# Antibody Fv variants against an antibiotic biosynthesis monooxygenase

The target was an antibiotic biosynthesis monooxygenase from Pseudomonadota, or possibly one domain of it. Its binding site comprised helical stretches, adjoining loops and a little strand.

Target sequence: MEVLGEQGAEGRKAFYIQIEALPGKEEAVLQMLRDINACVEQEPATGPWFAVRFGPSSFAIFEAFPDLAGRQAHVEGGGGVIFRDIERMNAILAYPAQVHRADVLISKDYFSYAFN

Starting Fv sequence: VH: QVQLVQSGAEVKKPGASVKVSCKASGYTFTDYNINWMRQAPGQGLEWMGWINPKPDVRKYADKFQGRVTFTLDTSISTAYMELSRLRSDDTAVYYCARYDKNPFALDYWGQGTLVTVSS VL: DVVMTQSPLSLPVTLGQPASISCRSSQSLVGVKGVLFLHWYLQKPGQSPQLLIYKASNRFSGVPDRFSGSGSGTDFTLKISRVEAEDVGVYYCMQSLASPYTFGQGTKLEIK

Folding the sequences together gives this model.
Amino acid sequence: MEVLGEQGAEGRKAFYIQIEALPGKEEAVLQMLRDINACVEQEPATGPWFAVRFGPSSFAIFEAFPDLAGRQAHVEGGGGVIFRDIERMNAILAYPAQVHRADVLISKDYFSYAFN
Amino acid sequence: QVQLVQSGAEVKKPGASVKVSCKASGYTFTDYNINWMRQAPGQGLEWMGWINPKPDVRKYADKFQGRVTFTLDTSISTAYMELSRLRSDDTAVYYCARYDKNPFALDYWGQGTLVTVSS
Amino acid sequence: DVVMTQSPLSLPVTLGQPASISCRSSQSLVGVKGVLFLHWYLQKPGQSPQLLIYKASNRFSGVPDRFSGSGSGTDFTLKISRVEAEDVGVYYCMQSLASPYTFGQGTKLEIK
């Protein structure tokens, strides 16, 4: 993967991740996304998290974190382990995943969550 | 009821390896990560890493990277931790514990396995 | 790494009296939705740790209501309203927000 953008100031953080499948590897990329999702489900500091598709071979992840520490925890999580598996990634991706660091400027959340 | 039962105590010499087992029952084994901790005599708890059964993903604490290996045998609901190139400061009680994403905590622990490393 | 600092490290208490244990983290333990990912464990003599309080303030199944937890981002407290003999052991705070997961040094509670 290639990591782009500035670390950012204090505040809410995000990644935007561009993912392009090799021809005929689209299902393998979908399985990679499911595997990452299973890891993300174990992460208390990652959310919201979206895997999206906007072409036959074109995918993205958009995800947010409460702060820099939450984003760093995600980098060290199971999804990071998957992206650092160079052999697997080279077998299914047309180019290294493009990981854009971002600050969350504005958000609105319609999801209903259990109270803690 | 959730239960994690670990293998018995081990005595090892420096340079050897040890493999500790952790047999789970009372839940769907592949739905939860297994974490490994250790506790040196009279000391606090130290996290060693986790293994996810599905997908098959492992994370090791940096301190143990290159010396520890986590494996699973899902047919018998058992996790294993192997620590190589043992030294005397690896003497500790080793614990497995289940990680539950609700509540993002180590909710059930094995009884512990004492590993003694002495010349 | 997130450093977890407990105080006191030794806590002698008279039966029936309250007890309070403090835990401080070197960084915020606030996860999604403002939830605090700090947990408390009790390790009774000769036993493995048991989950006592999760997400700063929620009692785990079977834990008596004399145990309560509270806190904010980096500062957390475990309280026992009336200490009983069965409460003897070492109390650990633990964070699950960031890898590596880290524990406080422990607070040994004893009946004096």

All structures and binding effects here were computed and would need confirming by experiment. H: and L: mark the binder's heavy and light chains, and unprefixed residues are the target's. Numbering is sequential along each chain, not by an antibody scheme. Each trial was compared with the parent sequence, the best design up to that point.

## H:Trp50→Pro, H:Pro55→Gly and H:Phe104→Arg

In the starting design, H:Trp50 rested on Gly78, H:Pro55 met Asp35 and Ala38, and H:Phe104 covered Gln42, Glu43 and Pro44. Predicted binding was greatly diminished by these swaps, and they were dropped. The variant could not be placed reliably on the target, and this trial could not apportion the blame.

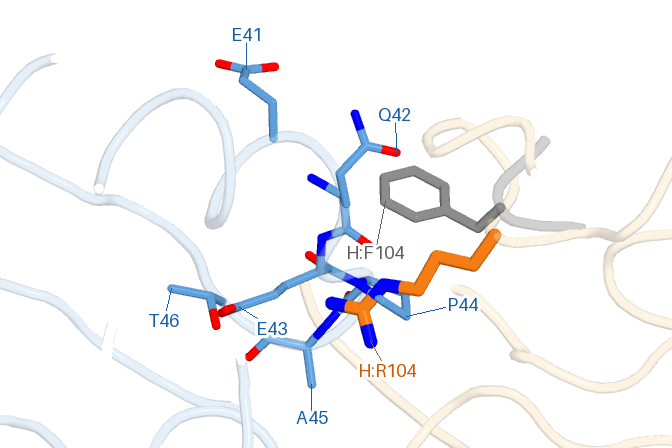
H:Phe104→Arg overlaid on the parent's pose near Glu41 to Thr46, with the old side chain gray, the new one orange and target residues blue. The close-ups each come from a single predicted structure, whose polar contacts are dashed; the text goes by what most predictions agree on, which may be fewer bonds.

## H:Asn33→Met, L:Val32→Asn and L:Ser99→His

H:Asn33 grazed Gln42, and L:Ser99 grazed Glu76. L:Val32 lay along Pro44 to Gly47, sharing a backbone hydrogen bond with Pro44. Together the swaps yielded a tighter predicted binder, which became the parent sequence.

H:Met33 packed against Gln42, while L:Asn32 kept the backbone bond, touched Ala45 and hydrogen-bonded to the Thr46 backbone. L:His99 only skimmed the target, and H:Pro55 reached Cys39. Either the packing or the new bond might have helped.

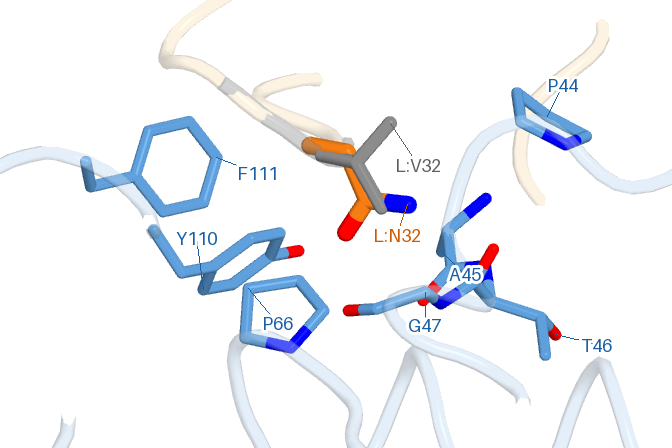
L:Val32→Asn beside target Pro44, Ala45, Thr46 and Gly47.

## L:Asn32→Phe

In CDR-L1, L:Asn32 bonded to the Pro44 and Thr46 backbones and touched Ala45. With phenylalanine, the binder was predicted to grip worse, so the parent stayed. The new residue kept the Pro44 bond and met Ala45, Gly47 and Phe111, but lost the Thr46 bond. Its ring may have been too bulky to sit comfortably against this loop.

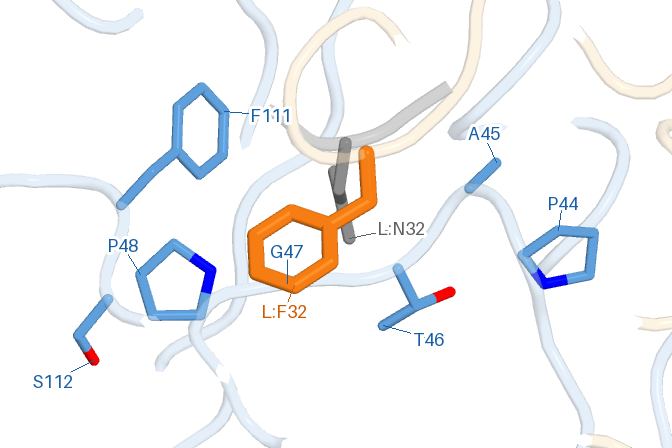
L:Asn32→Phe with target Pro44 to Pro48 and Phe111.

## H:Asn52→Phe

H:Asn52, in CDR-H2, scarcely reached Gln42. Computed binding improved greatly with the swap, and it was carried forward. H:Phe52 lay against Ala38, Cys39 and Gln42, while H:Val57 took over a Cys39 contact from H:Pro55. The ring probably filled space beside the helix, burying nonpolar surface that a short, polar asparagine had left uncovered.

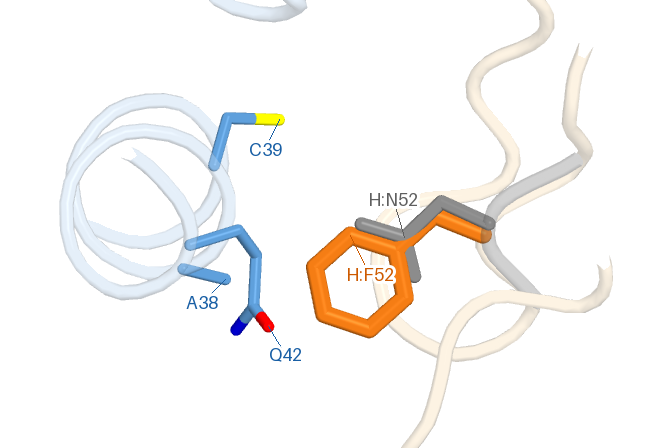
H:Asn52→Phe beside target Ala38, Cys39 and Gln42.

## H:Met33→Asn, H:Pro55→Val and L:Asn32→Gly

H:Met33 touched Gln42, H:Pro55 touched Asp35 and Ala38, and L:Asn32 held Pro44 to Thr46. The variant's modelled grip loosened, and it was set aside. H:Asn33 hardly reached Gln42, H:Val55 kept only Asp35, L:Gly32 made no lasting contact, and H:Val57 left Cys39. Any of these losses could have contributed.

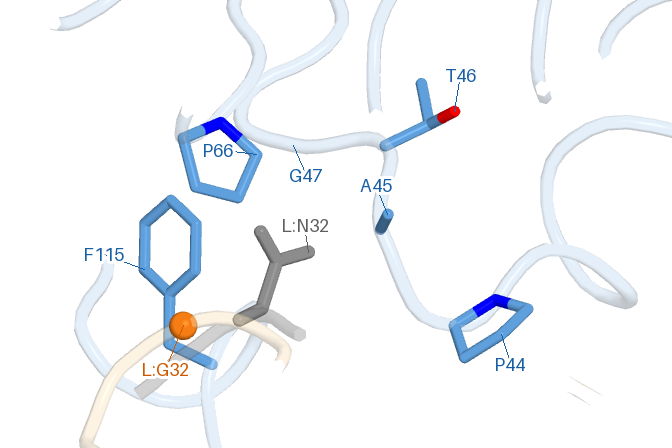
L:Asn32→Gly near target Pro44 to Gly47.

## L:Asn32→Val

This swap again removed the asparagine that touched Ala45 and bonded to Pro44 and Thr46. The predicted interface was plausibly as stable as before, and the parent was retained. L:Val32 preserved the Pro44 backbone bond and lay along Pro44 to Gly47, while L:Leu97 gained Ala45. Compact nonpolar packing apparently made up for the missing Thr46 bond.

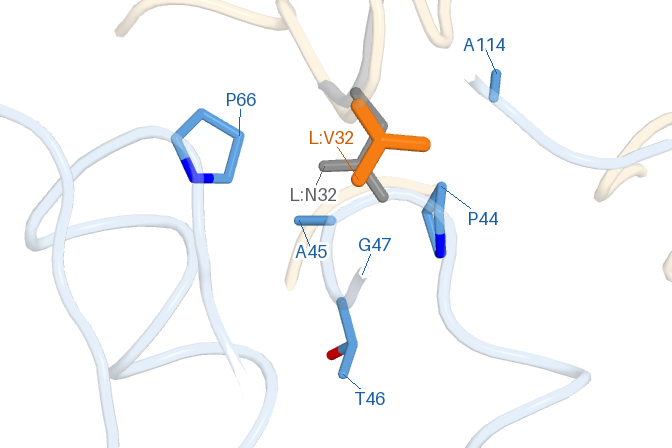
L:Asn32→Val alongside target Pro44 to Gly47.

## H:Trp50→Lys

The indole of H:Trp50, in CDR-H2, rested on Gly78. Predicted binding was sharply diminished by lysine, so tryptophan stayed. H:Lys50 found no stable partner, and H:Lys59 lost a salt bridge to Glu76, although L:Asn32 gained Gly47. Glycine leaves a helix's backbone exposed, and a broad ring probably covered that patch as a flexible, charged chain could not.

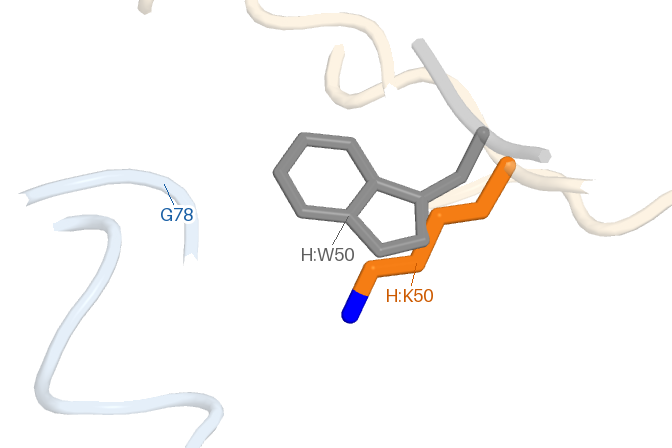
H:Trp50→Lys with target Gly78.

## H:Phe104→Arg

H:Phe104, in CDR-H3, spanned Gln42, Glu43 and Pro44. Applied alone, the swap yielded a far looser predicted binder and was dropped. H:Arg104 still touched Pro44 and hydrogen-bonded to the backbones of Glu41, Gln42 and Glu43. Those bonds likely failed to repay the lost aromatic packing and the cost of stripping water from a charged group.

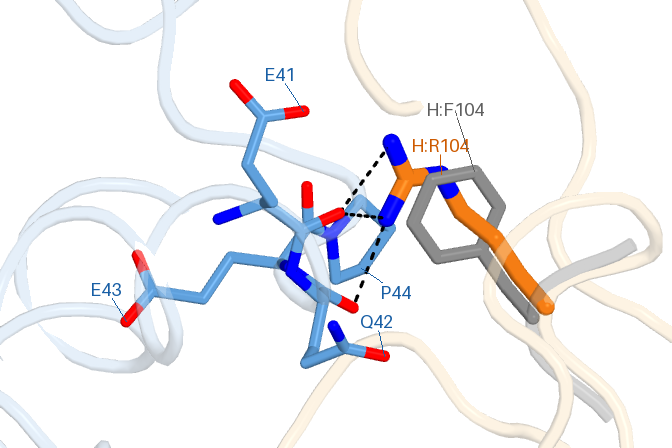
H:Phe104→Arg beside target Glu41 to Pro44.

## H:Pro55→Leu, L:Ser96→Tyr and L:Leu97→Ile

H:Pro55 met Asp35 and Ala38, while in CDR-L3, L:Ser96 brushed Pro44 and L:Leu97 leaned on it. Computed binding worsened with these swaps, leaving the parent in place.

H:Leu55 lost Ala38, L:Tyr96 remained marginal, and L:Ile97 added Ala45. The unedited H:Val57 came away from Cys39, Gly78 and Ile82. Removing the rigid proline may have unsettled CDR-H2, though that swap was not isolated.

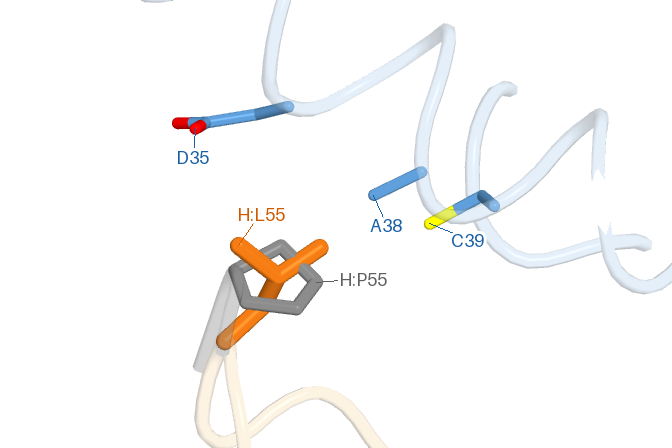
H:Pro55→Leu near target Asp35, Ala38 and Cys39.

## H:Arg58→Met, H:Lys101→Arg and L:Leu97→Val

H:Arg58 grazed Val81, and L:Leu97 touched Pro44. H:Lys101 lay against Gln42 and formed a salt bridge with Glu41. Predicted binding worsened, and none of the swaps was kept. Every replacement retained its predecessor's partners, including the salt bridge, so the contacts did not explain the decline.

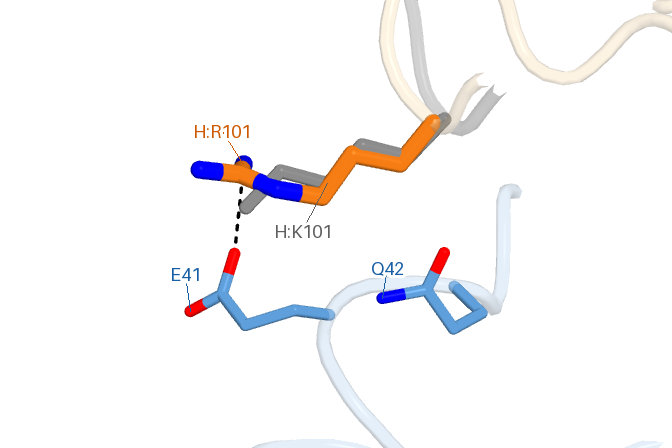
H:Lys101→Arg with target Glu41 and Gln42.

## H:Phe52→Asn, H:Tyr99→Ser and H:Phe104→Glu

These aromatic residues surrounded Gln42, with H:Tyr99 also hydrogen-bonding to its backbone. The variant's expected grip loosened drastically, and the parent stood. No dependable binding arrangement emerged. Lost ring packing and a new negative charge near Glu41 and Glu43 were plausible but inseparable causes.

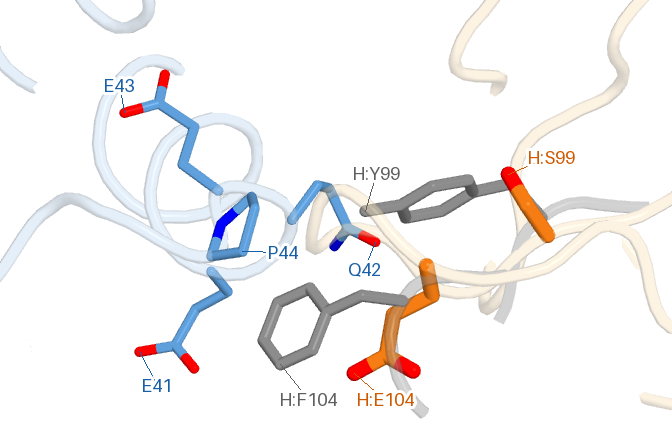
H:Phe104→Glu and H:Tyr99→Ser overlaid on the parent's pose near target Glu41 to Pro44.

## H:Met33→Asn

H:Met33, in CDR-H1, lay against Gln42. After this lone swap, the modelled interface was plausibly less stable, so methionine remained. H:Asn33 only brushed Gln42, H:Val57 lost Gly78, and H:Lys59 lost its Glu76 salt bridge. Methionine's longer, nonpolar side chain probably helped seat the heavy chain, suggesting that it had contributed to the earlier combined gain.

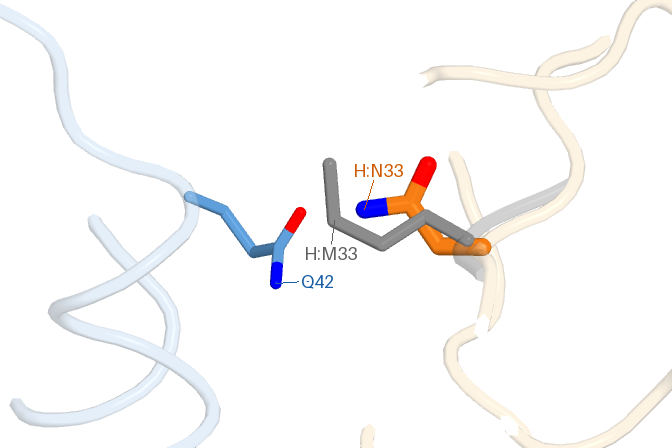
H:Met33→Asn beside target Gln42.

## H:Val57→Ile, H:Lys59→Arg and L:Phe37→Leu

H:Val57 touched Cys39, Gly78, Val81 and Ile82, and L:Phe37 touched Pro44. H:Lys59 engaged both the backbone and the charge of Glu76, close to the positive Arg84. Predicted binding was essentially unaffected, and the parent was kept.

H:Ile57 lost Val81, and H:Arg59 kept only the backbone bond, no longer lying near Arg84. L:Leu37 still met Pro44, though L:Leu97 did not. Small gains and losses may have cancelled.

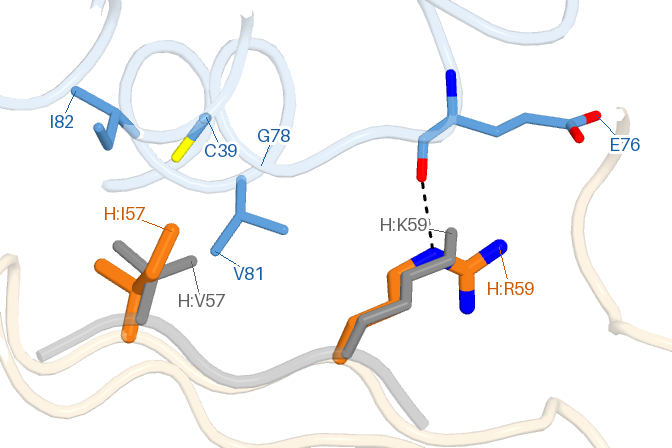
H:Val57→Ile and H:Lys59→Arg with target Cys39, Glu76, Gly78, Val81 and Ile82.

## L:Phe37→Val

L:Phe37, in CDR-L1, rested on Pro44. Valine yielded a tighter predicted binder, which became the parent sequence. L:Val37 also touched Pro44, so the contacts left the gain unexplained. A smaller nonpolar group may simply have fitted more easily.

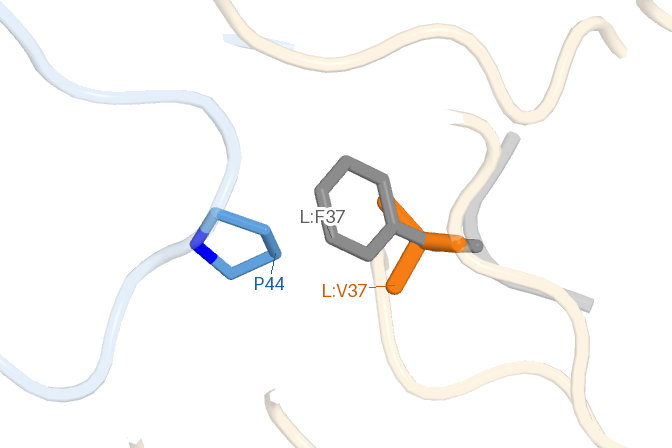
L:Phe37→Val beside target Pro44.

## The resulting design and what the predictions favored

The best design combined H:Asn33→Met, H:Asn52→Phe, L:Val32→Asn, L:Phe37→Val and L:Ser99→His. It was predicted to bind far better than the start, with a confidently modelled interface.

Final Fv sequence: VH: QVQLVQSGAEVKKPGASVKVSCKASGYTFTDYMINWMRQAPGQGLEWMGWIFPKPDVRKYADKFQGRVTFTLDTSISTAYMELSRLRSDDTAVYYCARYDKNPFALDYWGQGTLVTVSS VL: DVVMTQSPLSLPVTLGQPASISCRSSQSLVGNKGVLVLHWYLQKPGQSPQLLIYKASNRFSGVPDRFSGSGSGTDFTLKISRVEAEDVGVYYCMQSLAHPYTFGQGTKLEIK

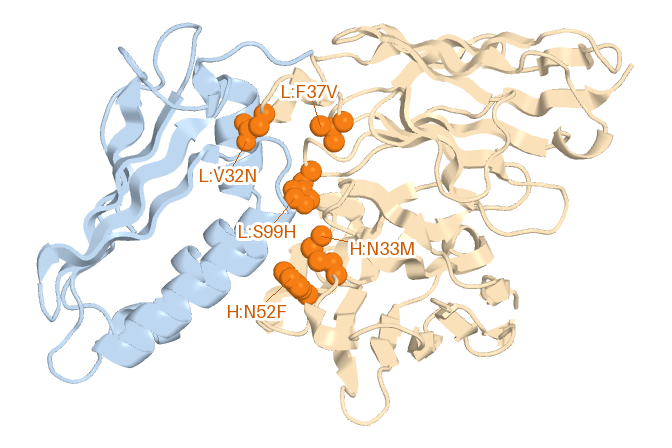
The whole final complex, with the target pale blue, the binder pale orange and side chains that differ from the start as orange spheres.

The predictions favored an aromatic heavy-chain core: H:Trp50 over Gly78, H:Phe52 against Ala38, Cys39 and Gln42, and H:Phe104 across Gln42 to Pro44, supported by the long, nonpolar H:Met33. H:Pro55 and H:Val57 added packing, and H:Lys59, H:Tyr99 and H:Lys101 added polar contacts, though none of these five was tested alone.

On the light chain, they favored compact residues near Pro44: valine over phenylalanine at L:37, and asparagine or valine at L:32, with its backbone bond intact. They disfavored a bulky ring at L:32, asparagine at H:33 or H:52, and positive charges replacing the rings at H:50 or H:104, even where new hydrogen bonds formed.